# Reading an antibody interface with a DUF2283 protein

The target is a DUF2283 domain-containing protein from Methanomassiliicoccales, or possibly one domain of it: MDIVEGIVKKRLEALRSRGDGSSYEDDHMETECGTRGLIRITDRQGEVVGLEFIEPEDLWFDPDAVEEYAETLEDGISVTVIVPDEERLRAEATLREEVGREVKVLSYSEIGKLS

The starting binder is an antibody Fv, numbered sequentially along each chain: VH: DVQLQESGPSLVKPSQTLSLTCSVTGDSRKLDLWSWIRKFPGNRLEYMGYVTDEGGTYYNPSLKSRISITRDTSKNQYYLDLNSVTTEDTATYYCANNLFSYWGQGTLVTVSA VL: DIVLTQSPATLSVTPGNSVSLSCRASQSRSKNLHWYQQKSHESPRLLIKYASRLESGIPSRFSGSGSGTDFTLSINSVETEDFGMYFCQQDKGNPATFGGGTKLEIK

Computed backbone of the complex, before any changes:
């Protein structure tokens, strides 16, 4: 069983419990460093308003990932990066420095938090 | 373009409290975790702990309950207090950000009777 | 605490030659291993973060490699400005710890 896949499923359940009319779709991407999870948040008008990235160990600091977070924010789409618990503090500080304070960071154990 | 600068006494007597200030200038809007590190004679570096802008702290267990790190966001400063010092606490003290990409210049503190 | 063992303790080199510095961790650090240079009377300077990511403004003759427990800092064609101390540091979990350093000196 893939840890990232399990985290995506639990996060999706939490998001869908909001009952706010938004649509939530999951996706997965295999990389050399592991499987990345993605949740796409679409509002009632059909516009993508948020992306949540569920990252395996060490992937969040990859330059391509960091650039993706920054580009997503530049397009006006919210970004949440979800990382293993042991990486949470360092990831938040690092991504705030390299991307900006707009990026939200959660750990795997925090996936029940609804913005 | 961030600058950090340590200030405080260069000489402290045994059993007293060592108190240092780190002043942060420049555009620090992206930085929110602030560390203290010290370098002993003989080039051994020791991570002491951190404070965040939100007030969260971590202290190296090697310093037990002797250490306190605090901050004042309105002054853009953070502080180190190390209690009950001995000559073994003689070191150059540095403040730094999370990634240790910005360091202060360092301040040598000598503990001597 | 995680022990980082750097070797050699001192490395003498003629400018123009290339060198490699070793850092070994007592337990796997994945890629959470960073390299610093410190010259006499100066503060440490970050060279490499996350094992292999070159910090902005650092010359490309510096490079890092490794993962897990064994890490290497390489300097191609050493220049006179490169002499000084080099430290590795890990921050996977707390506390962050530093290696004992390698002194790079002129042969």
């Amino acid at each position: 069983m893939d840890i990232v896949e399990g985290i995506v499923k639990k996060r999706l359940e939490a998001l869908r419990s909001r009952g706010d009319g938004s649509s939530y779709e999951d996706d997965h991407m295999e990389t050399e460093c592991g499987t990345r999870g993605l949740i796409r948040i679409t509002d009632r008008q059909g516009e993508v308003v948020g992306l949540e990235f569920i990252e395996p160990e060490d992937l969040w600091f990859d330059p391509d990932a960091v650039e993706e977070y920054a580009e997503t924010l530049e397009d006006g789409i919210s970004v949440t990066v979800i990382v293993p618990d042991e990486e949470r503090l360092r990831a938040e500080a690092t991504l705030r420095e390299e991307v900006g304070r707009e990026v939200k960071v959660l750990s795997y154990s925090e996936i029940g938090k609804l913005s | 373009d961030v600058q950090l600068q340590e200030s405080g006494p260069s000489l402290v007597k045994p059993s007293q409290t060592l108190s240092l200030t780190c002043s942060v200038t420049g555009d620090s809007r992206k930085l929110d975790l602030w560390s203290w590190i010290r370098k002993f004679p003989g080039n051994r570096l020791e991570y002491m702990g951190y404070v965040t802008d939100e007030g969260g702290t971590y202290y190296n267990p090697s310093l037990k309950s002797r250490i306190s790190i605090t901050r004042d966001t309105s002054k853009n400063q953070y502080y180190l207090d190390l209690n009950s010092v001995t000559t073994e606490d003689t070191a150059t003290y540095y403040c730094a950000n999370n990634l240790f990409s910005y360091w202060g210049q360092g301040t040598l503190v000598t503990v001597s009777a | 605490d995680i022990v980082l063992t750097q070797s050699p303790a001192t490395l003498s080199v003629t400018p123009g030659n290339s060198v490699s510095l070793s850092c070994r961790a007592s337990q796997s650090r994945s890629k959470n291993l960073h390299w610093y240079q410190q010259k006499s009377h100066e503060s440490p300077r970050l060279l490499i973060k996350y094992a292999s990511r070159l910090e902005s403004g650092i010359p490309s003759r510096f490079s890092g490699s490794g993962s897990g427990t064994d890490f290497t800092l390489s300097i191609n064609s050493v220049e006179t400005e490169d002499f000084g101390m080099y430290f590795c540091q890990q921050d996977k979990g707390n506390p962050a710890t530093f290696g004992g350093g390698t002194k790079l000196e002129i042969k």

The site centers on a target helix bearing Leu89, Arg90, Ala93, Thr94, Arg96, Glu97 and Glu98. The heavy chain lies along this helix, while the light chain also reaches the stretch around target Phe61. All structures and binding changes here are computational predictions, not observations. Each variant is built on the running best and compared with it.

## The heavy loops and their light-chain neighbors

What happens with heavy Y50R/L99I, in CDR-H2 and CDR-H3? The pair is predicted to be very harmful. Heavy Tyr50 originally rests on target Leu89, and heavy Leu99 on target Thr94 and Glu97, but the variant has no reliable pose. A charge beside a leucine may fit poorly, as may isoleucine's branch near the backbone.

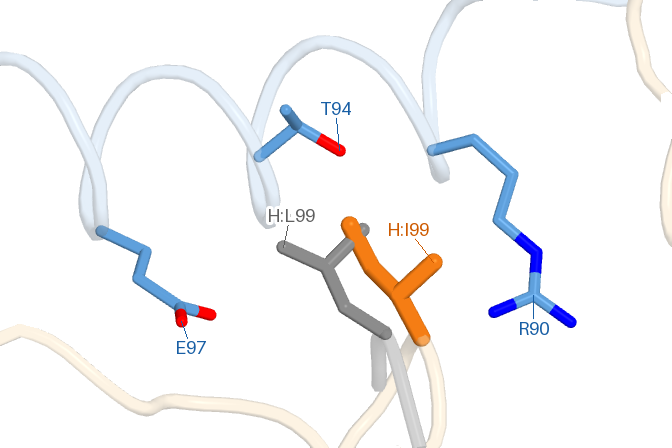
Heavy L99I with the variant laid onto the earlier pose, near target Arg90, Thr94 and Glu97, showing the old side chain in gray, the new in orange and target residues in blue. Dashes in these pictures mark polar contacts in a single prediction; the discussion ignores those that don't recur across predictions.

How does heavy L31K with light K49E fare? The calculation strongly disfavors it. Heavy Leu31 in CDR-H1 lies against target Glu97, and light Lys49 in the framework forms a salt bridge with target Glu98. The new placement is uncertain, but reversing that charge plausibly turns attraction into repulsion.

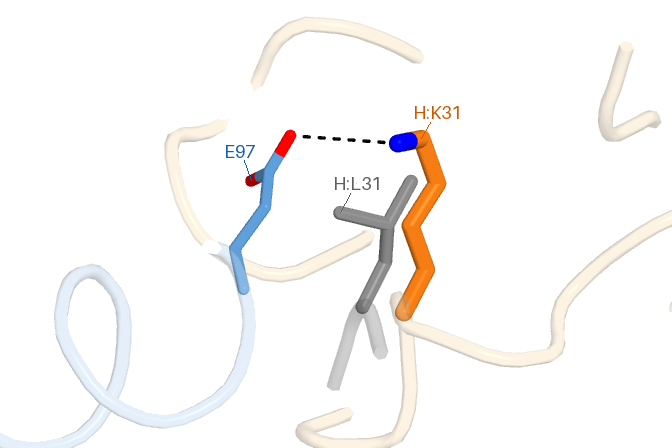
Heavy L31K beside target Glu97.

What of heavy L33W in CDR-H1 with light S30A in CDR-L1? This is predicted to be deleterious. Heavy Leu33 only grazes target Leu89 and Ala93, while light Ser30 hydrogen-bonds to target Glu57. Alanine lacks the hydroxyl for that bond and tryptophan may crowd the helix, though no dependable pose confirms either idea.

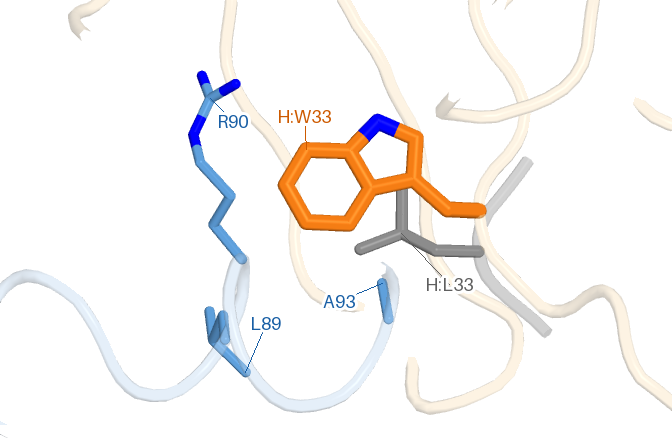
Heavy L33W near target Leu89, Arg90 and Ala93.

Where does heavy R29N/Y50L lead? A very harmful effect is predicted, and the binding geometry is unresolved. Heavy Arg29 in CDR-H1 has only a glancing contact with target Arg101, so losing the aromatic ring against target Leu89 is the more tempting explanation. The pairing leaves that unproven.

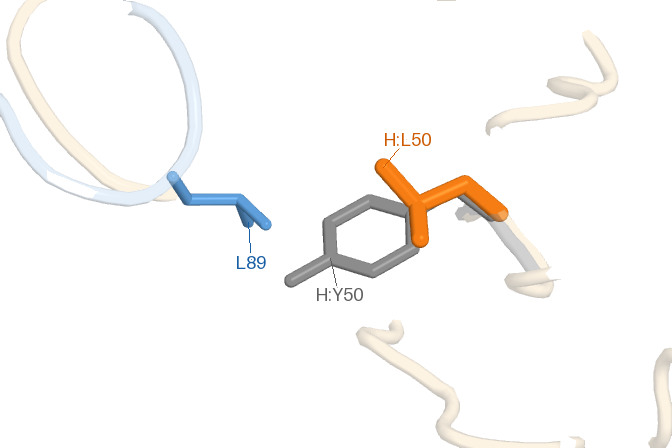
Heavy Y50L near target Leu89, with the variant laid onto the earlier pose.

And heavy L99I/Y102D, both in CDR-H3? The calculation disfavors them and cannot place the variant with confidence. Isoleucine reshapes the side chain lying on target Thr94 and Glu97. Heavy Tyr102 just brushes that glutamate, which an aspartate might repel.

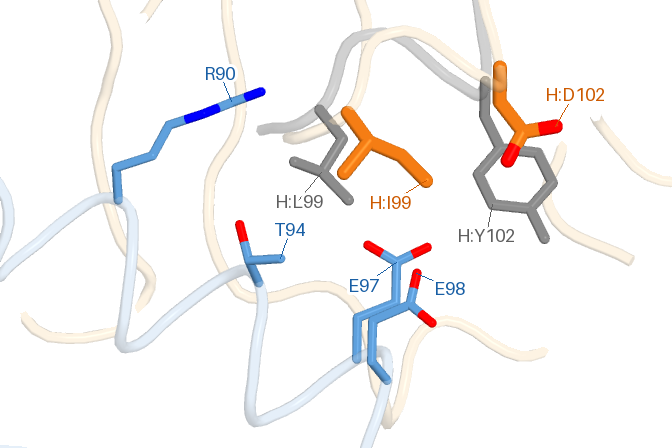
Heavy L99I/Y102D with target Arg90, Thr94, Glu97 and Glu98.

## Around the target's arginines and the helix face

What follows from heavy E54T in CDR-H2 with light D91N in CDR-L3? The combination is predicted to be beneficial and becomes the running best. Heavy Glu54 had a salt bridge with target Arg96, whereas threonine makes no lasting contact. Light Asp91 had one with target Arg90, whereas asparagine lightly touches Arg90 and Phe61.

Elsewhere, light Lys92 loses its bridge to target Glu57, while heavy Leu99 gains packing on target Glu98 and light Tyr50 on target Pro63. Salt bridges carry a cost in displaced water, so trading them for packing may pay, but neither substitution can be credited alone.

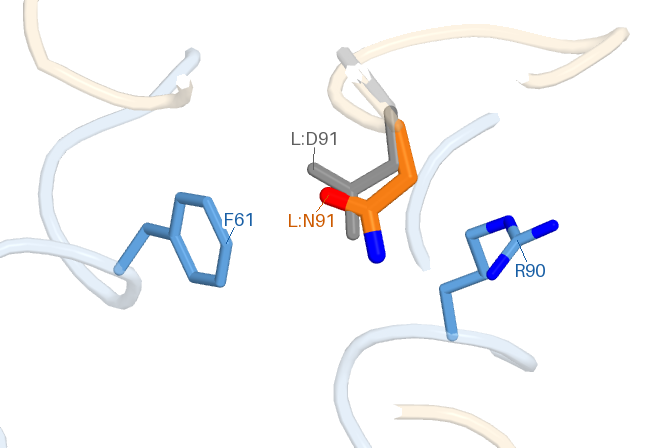
Light D91N near target Phe61 and Arg90, with the old binder laid onto the new pose.

How is heavy D32H/L99Y, in CDR-H1 and CDR-H3, received? It is predicted to be harmful. Heavy His32 replaces a salt bridge to target Arg96 with packing on Ala93 and Arg96 and a backbone hydrogen bond to Glu97. Heavy Tyr99 keeps target Glu98 and reaches Phe61 and Thr94, but both it and heavy Leu31 lose their packing on Glu97. The new contacts apparently fail to repay those lost.

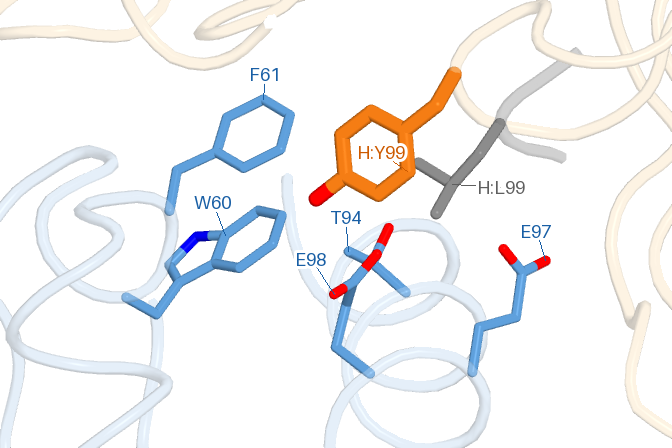
Heavy L99Y among target Trp60, Phe61, Thr94, Glu97 and Glu98.

What about heavy N98W in CDR-H3 with light R53A in CDR-L2? This variant is disfavored by the calculation. Like the asparagine, heavy Trp98 touches target Ala93 and hydrogen-bonds to Thr94, and it adds packing on Arg90 and Thr94. Light Ala53, however, gives up the arginine's contact with target Pro63. Either that loss or the ring's bulk could be responsible.

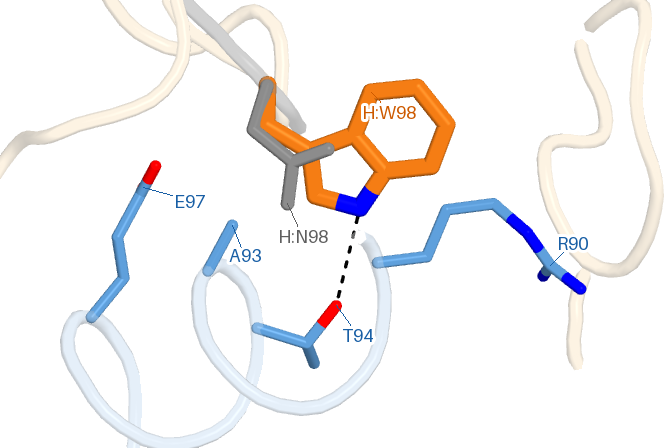
Heavy N98W against target Arg90, Ala93, Thr94 and Glu97.

What comes of heavy L33Y with light N32S in CDR-L1? The prediction is strongly deleterious, with no trustworthy pose. In the running best, heavy Leu33 sits against target Arg90 and Ala93, and light Asn32 against target Phe61. As with tryptophan earlier, a ring at heavy 33 may be too large, and serine may be too short to reach the phenylalanine.

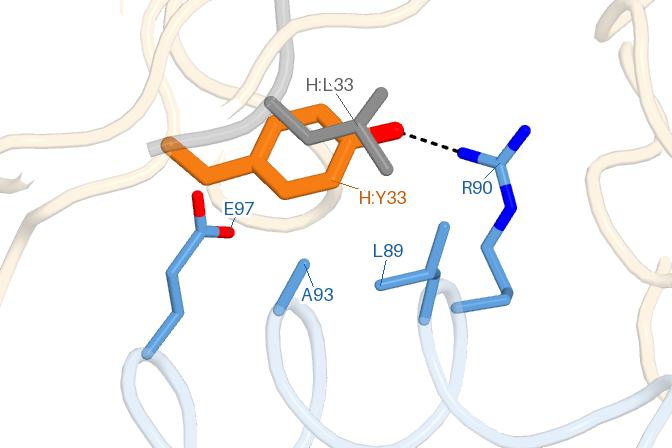
Heavy L33Y near target Leu89, Arg90, Ala93 and Glu97.

How does heavy D32P/L99K compare? It is predicted to be very harmful, and its contacts cannot be assigned. Proline removes the charge that pairs with target Arg96 and constrains the loop. Lysine might seem suited to target Glu97 and Glu98, but the leucine it replaces may be valued for nonpolar packing against them.

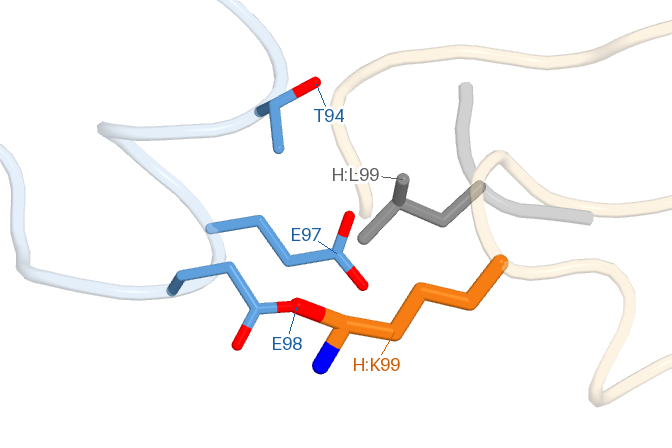
Heavy L99K beside target Thr94, Glu97 and Glu98.

What does heavy Y50W do alone? It is predicted to be helpful and is carried forward. The tyrosine touched target Leu89 and Arg90, while the tryptophan packs only on Leu89, where a broad ring plausibly suits the nonpolar surface.

The light chain adjusts too. Its Asn32 gains a hydrogen bond to the backbone of target Phe61, and its Tyr50 packs on and hydrogen-bonds to target Glu98. Light Lys49 loses its bridge to that glutamate, and light Arg53 leaves target Pro63. The substitution earns the credit, though it may act partly through these shifts.

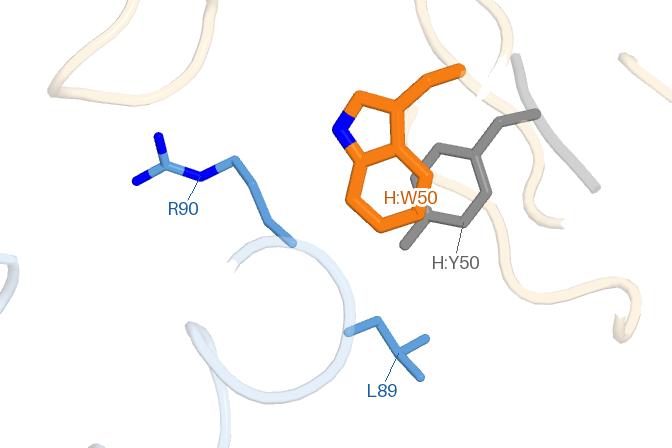
Heavy Y50W with target Leu89 and Arg90.

What results from heavy D32E/N98E? The calculation disfavors it strongly and yields no convincing pose. Heavy Asp32 touches target Ala93 and pairs with Arg96, and heavy Asn98 hydrogen-bonds to target Thr94. The longer side chains may spoil this geometry, and added negative charge near target Glu97 could compound the problem.

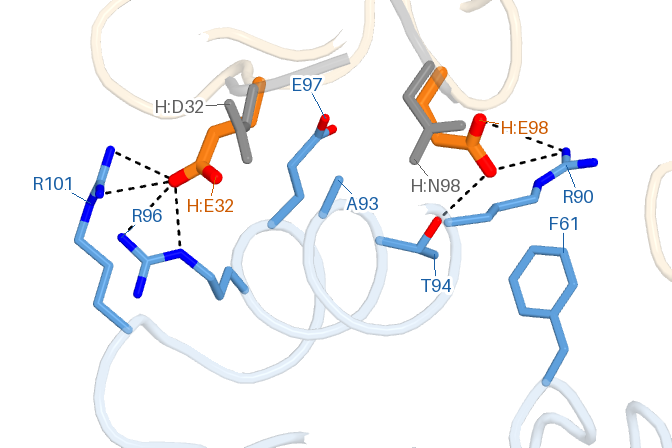
Heavy D32E/N98E with target Phe61, Arg90, Ala93, Thr94, Arg96, Glu97 and Arg101.

## The acidic patches

What is the effect of heavy L99R by itself? It is predicted to be strongly deleterious. Leucine's packing on target Glu97 and Glu98 gives way to an uncertain arrangement. With no companion substitution to blame, this suggests that fit matters more here than an opposite charge.

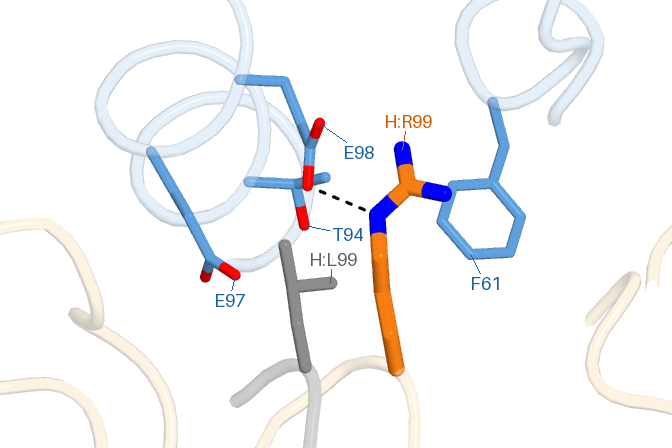
Heavy L99R near target Phe61, Thr94, Glu97 and Glu98.

How does light K92R/A96S in CDR-L3 turn out? The calculation favors it, making it the running best. Light Lys92 packs on target Asp58, forms a salt bridge with it and hydrogen-bonds to its backbone. Arginine gives up that hydrogen bond but packs on and bridges both Asp58 and Asp62, keeping a backbone hydrogen bond to target Arg90.

Its broad charged tip plausibly suits the neighboring aspartates. Neither alanine nor serine at light 96 steadily touches the target, although an indirect contribution remains possible.

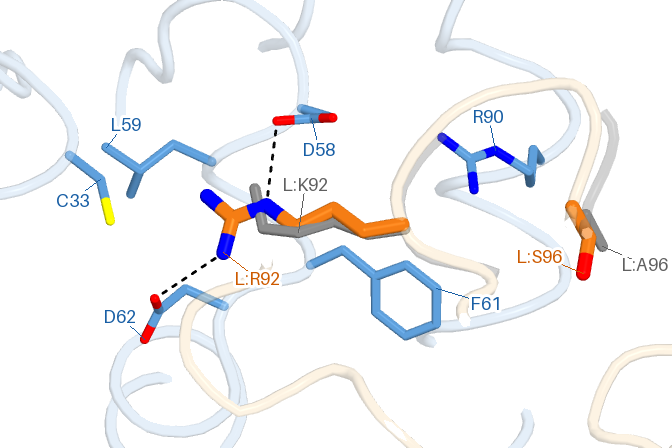
Light K92R/A96S with target Cys33, Asp58, Leu59, Phe61, Asp62 and Arg90.

What happens when heavy T52I, in CDR-H2, accompanies heavy L99R? The predicted effect is very harmful. Heavy Thr52 scarcely meets target Leu89, whereas isoleucine packs on Leu89 and Ala93. Heavy Arg99 leaves target Glu97, packs on Phe61 and Glu98, bridges to Glu98 and hydrogen-bonds to the Phe61 backbone. Light Arg53 also gains a bridge to target Asp64.

Against this, heavy Trp50 loses target Leu89, and light Ser30 and Asn32 lose their hydrogen bonds to target Asp62 and the Phe61 backbone. Attractive local contacts seem to come at the expense of the wider fit.

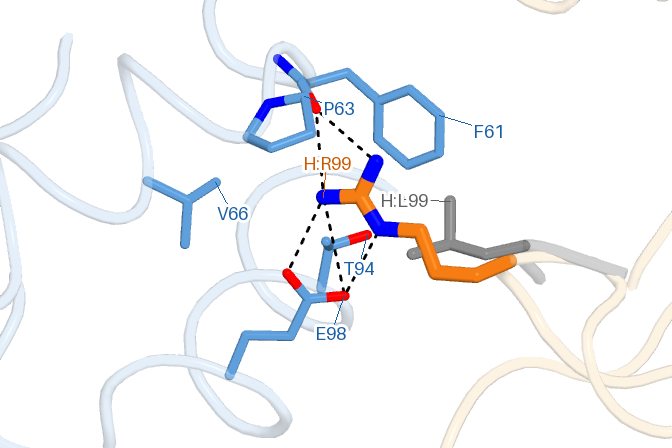
Heavy L99R near target Phe61, Pro63, Val66, Thr94 and Glu98, with the old binder laid onto the new pose.

## The whole interface

The best design carries heavy Y50W/E54T and light D91N/K92R/A96S: VH: DVQLQESGPSLVKPSQTLSLTCSVTGDSRKLDLWSWIRKFPGNRLEYMGWVTDTGGTYYNPSLKSRISITRDTSKNQYYLDLNSVTTEDTATYYCANNLFSYWGQGTLVTVSA VL: DIVLTQSPATLSVTPGNSVSLSCRASQSRSKNLHWYQQKSHESPRLLIKYASRLESGIPSRFSGSGSGTDFTLSINSVETEDFGMYFCQQNRGNPSTFGGGTKLEIK

It is predicted to be far better than the start, with moderate confidence in its modelled interface.

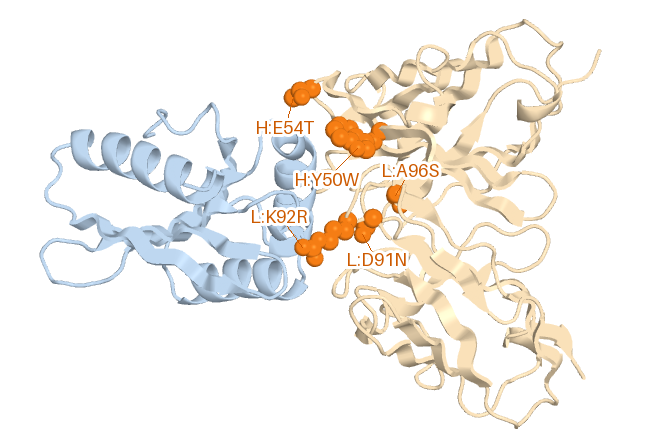
The final complex, with the target in pale blue, the binder in pale orange and side chains that differ from the start as orange spheres.

Along the target helix, the predictions favor a large aromatic at heavy 50 against Leu89. They also favor keeping leucines at heavy 31, 33 and 99, which together cover target Arg90, Ala93, Glu97 and Glu98. Compact polar asparagines at heavy 97 and 98 supply hydrogen bonds to target Glu97 and Thr94.

In the favored light chain, Tyr50 spans target Phe61, Pro63 and Glu98, while Ser30 and Asn32 hydrogen-bond to target Asp62 and the Phe61 backbone. Neutral Asn91 rests on target Phe61, and Arg92 meets target Asp58 and Asp62.

The clearest thing to avoid is arginine at heavy 99, and no other replacement tried there is favored. On weaker evidence from paired substitutions, the predictions also discourage rings at heavy 33, leucine or arginine at heavy 50, replacing heavy Asp32, and new acids near target Glu97 and Glu98. They favor a new salt bridge only where the surrounding packing survives.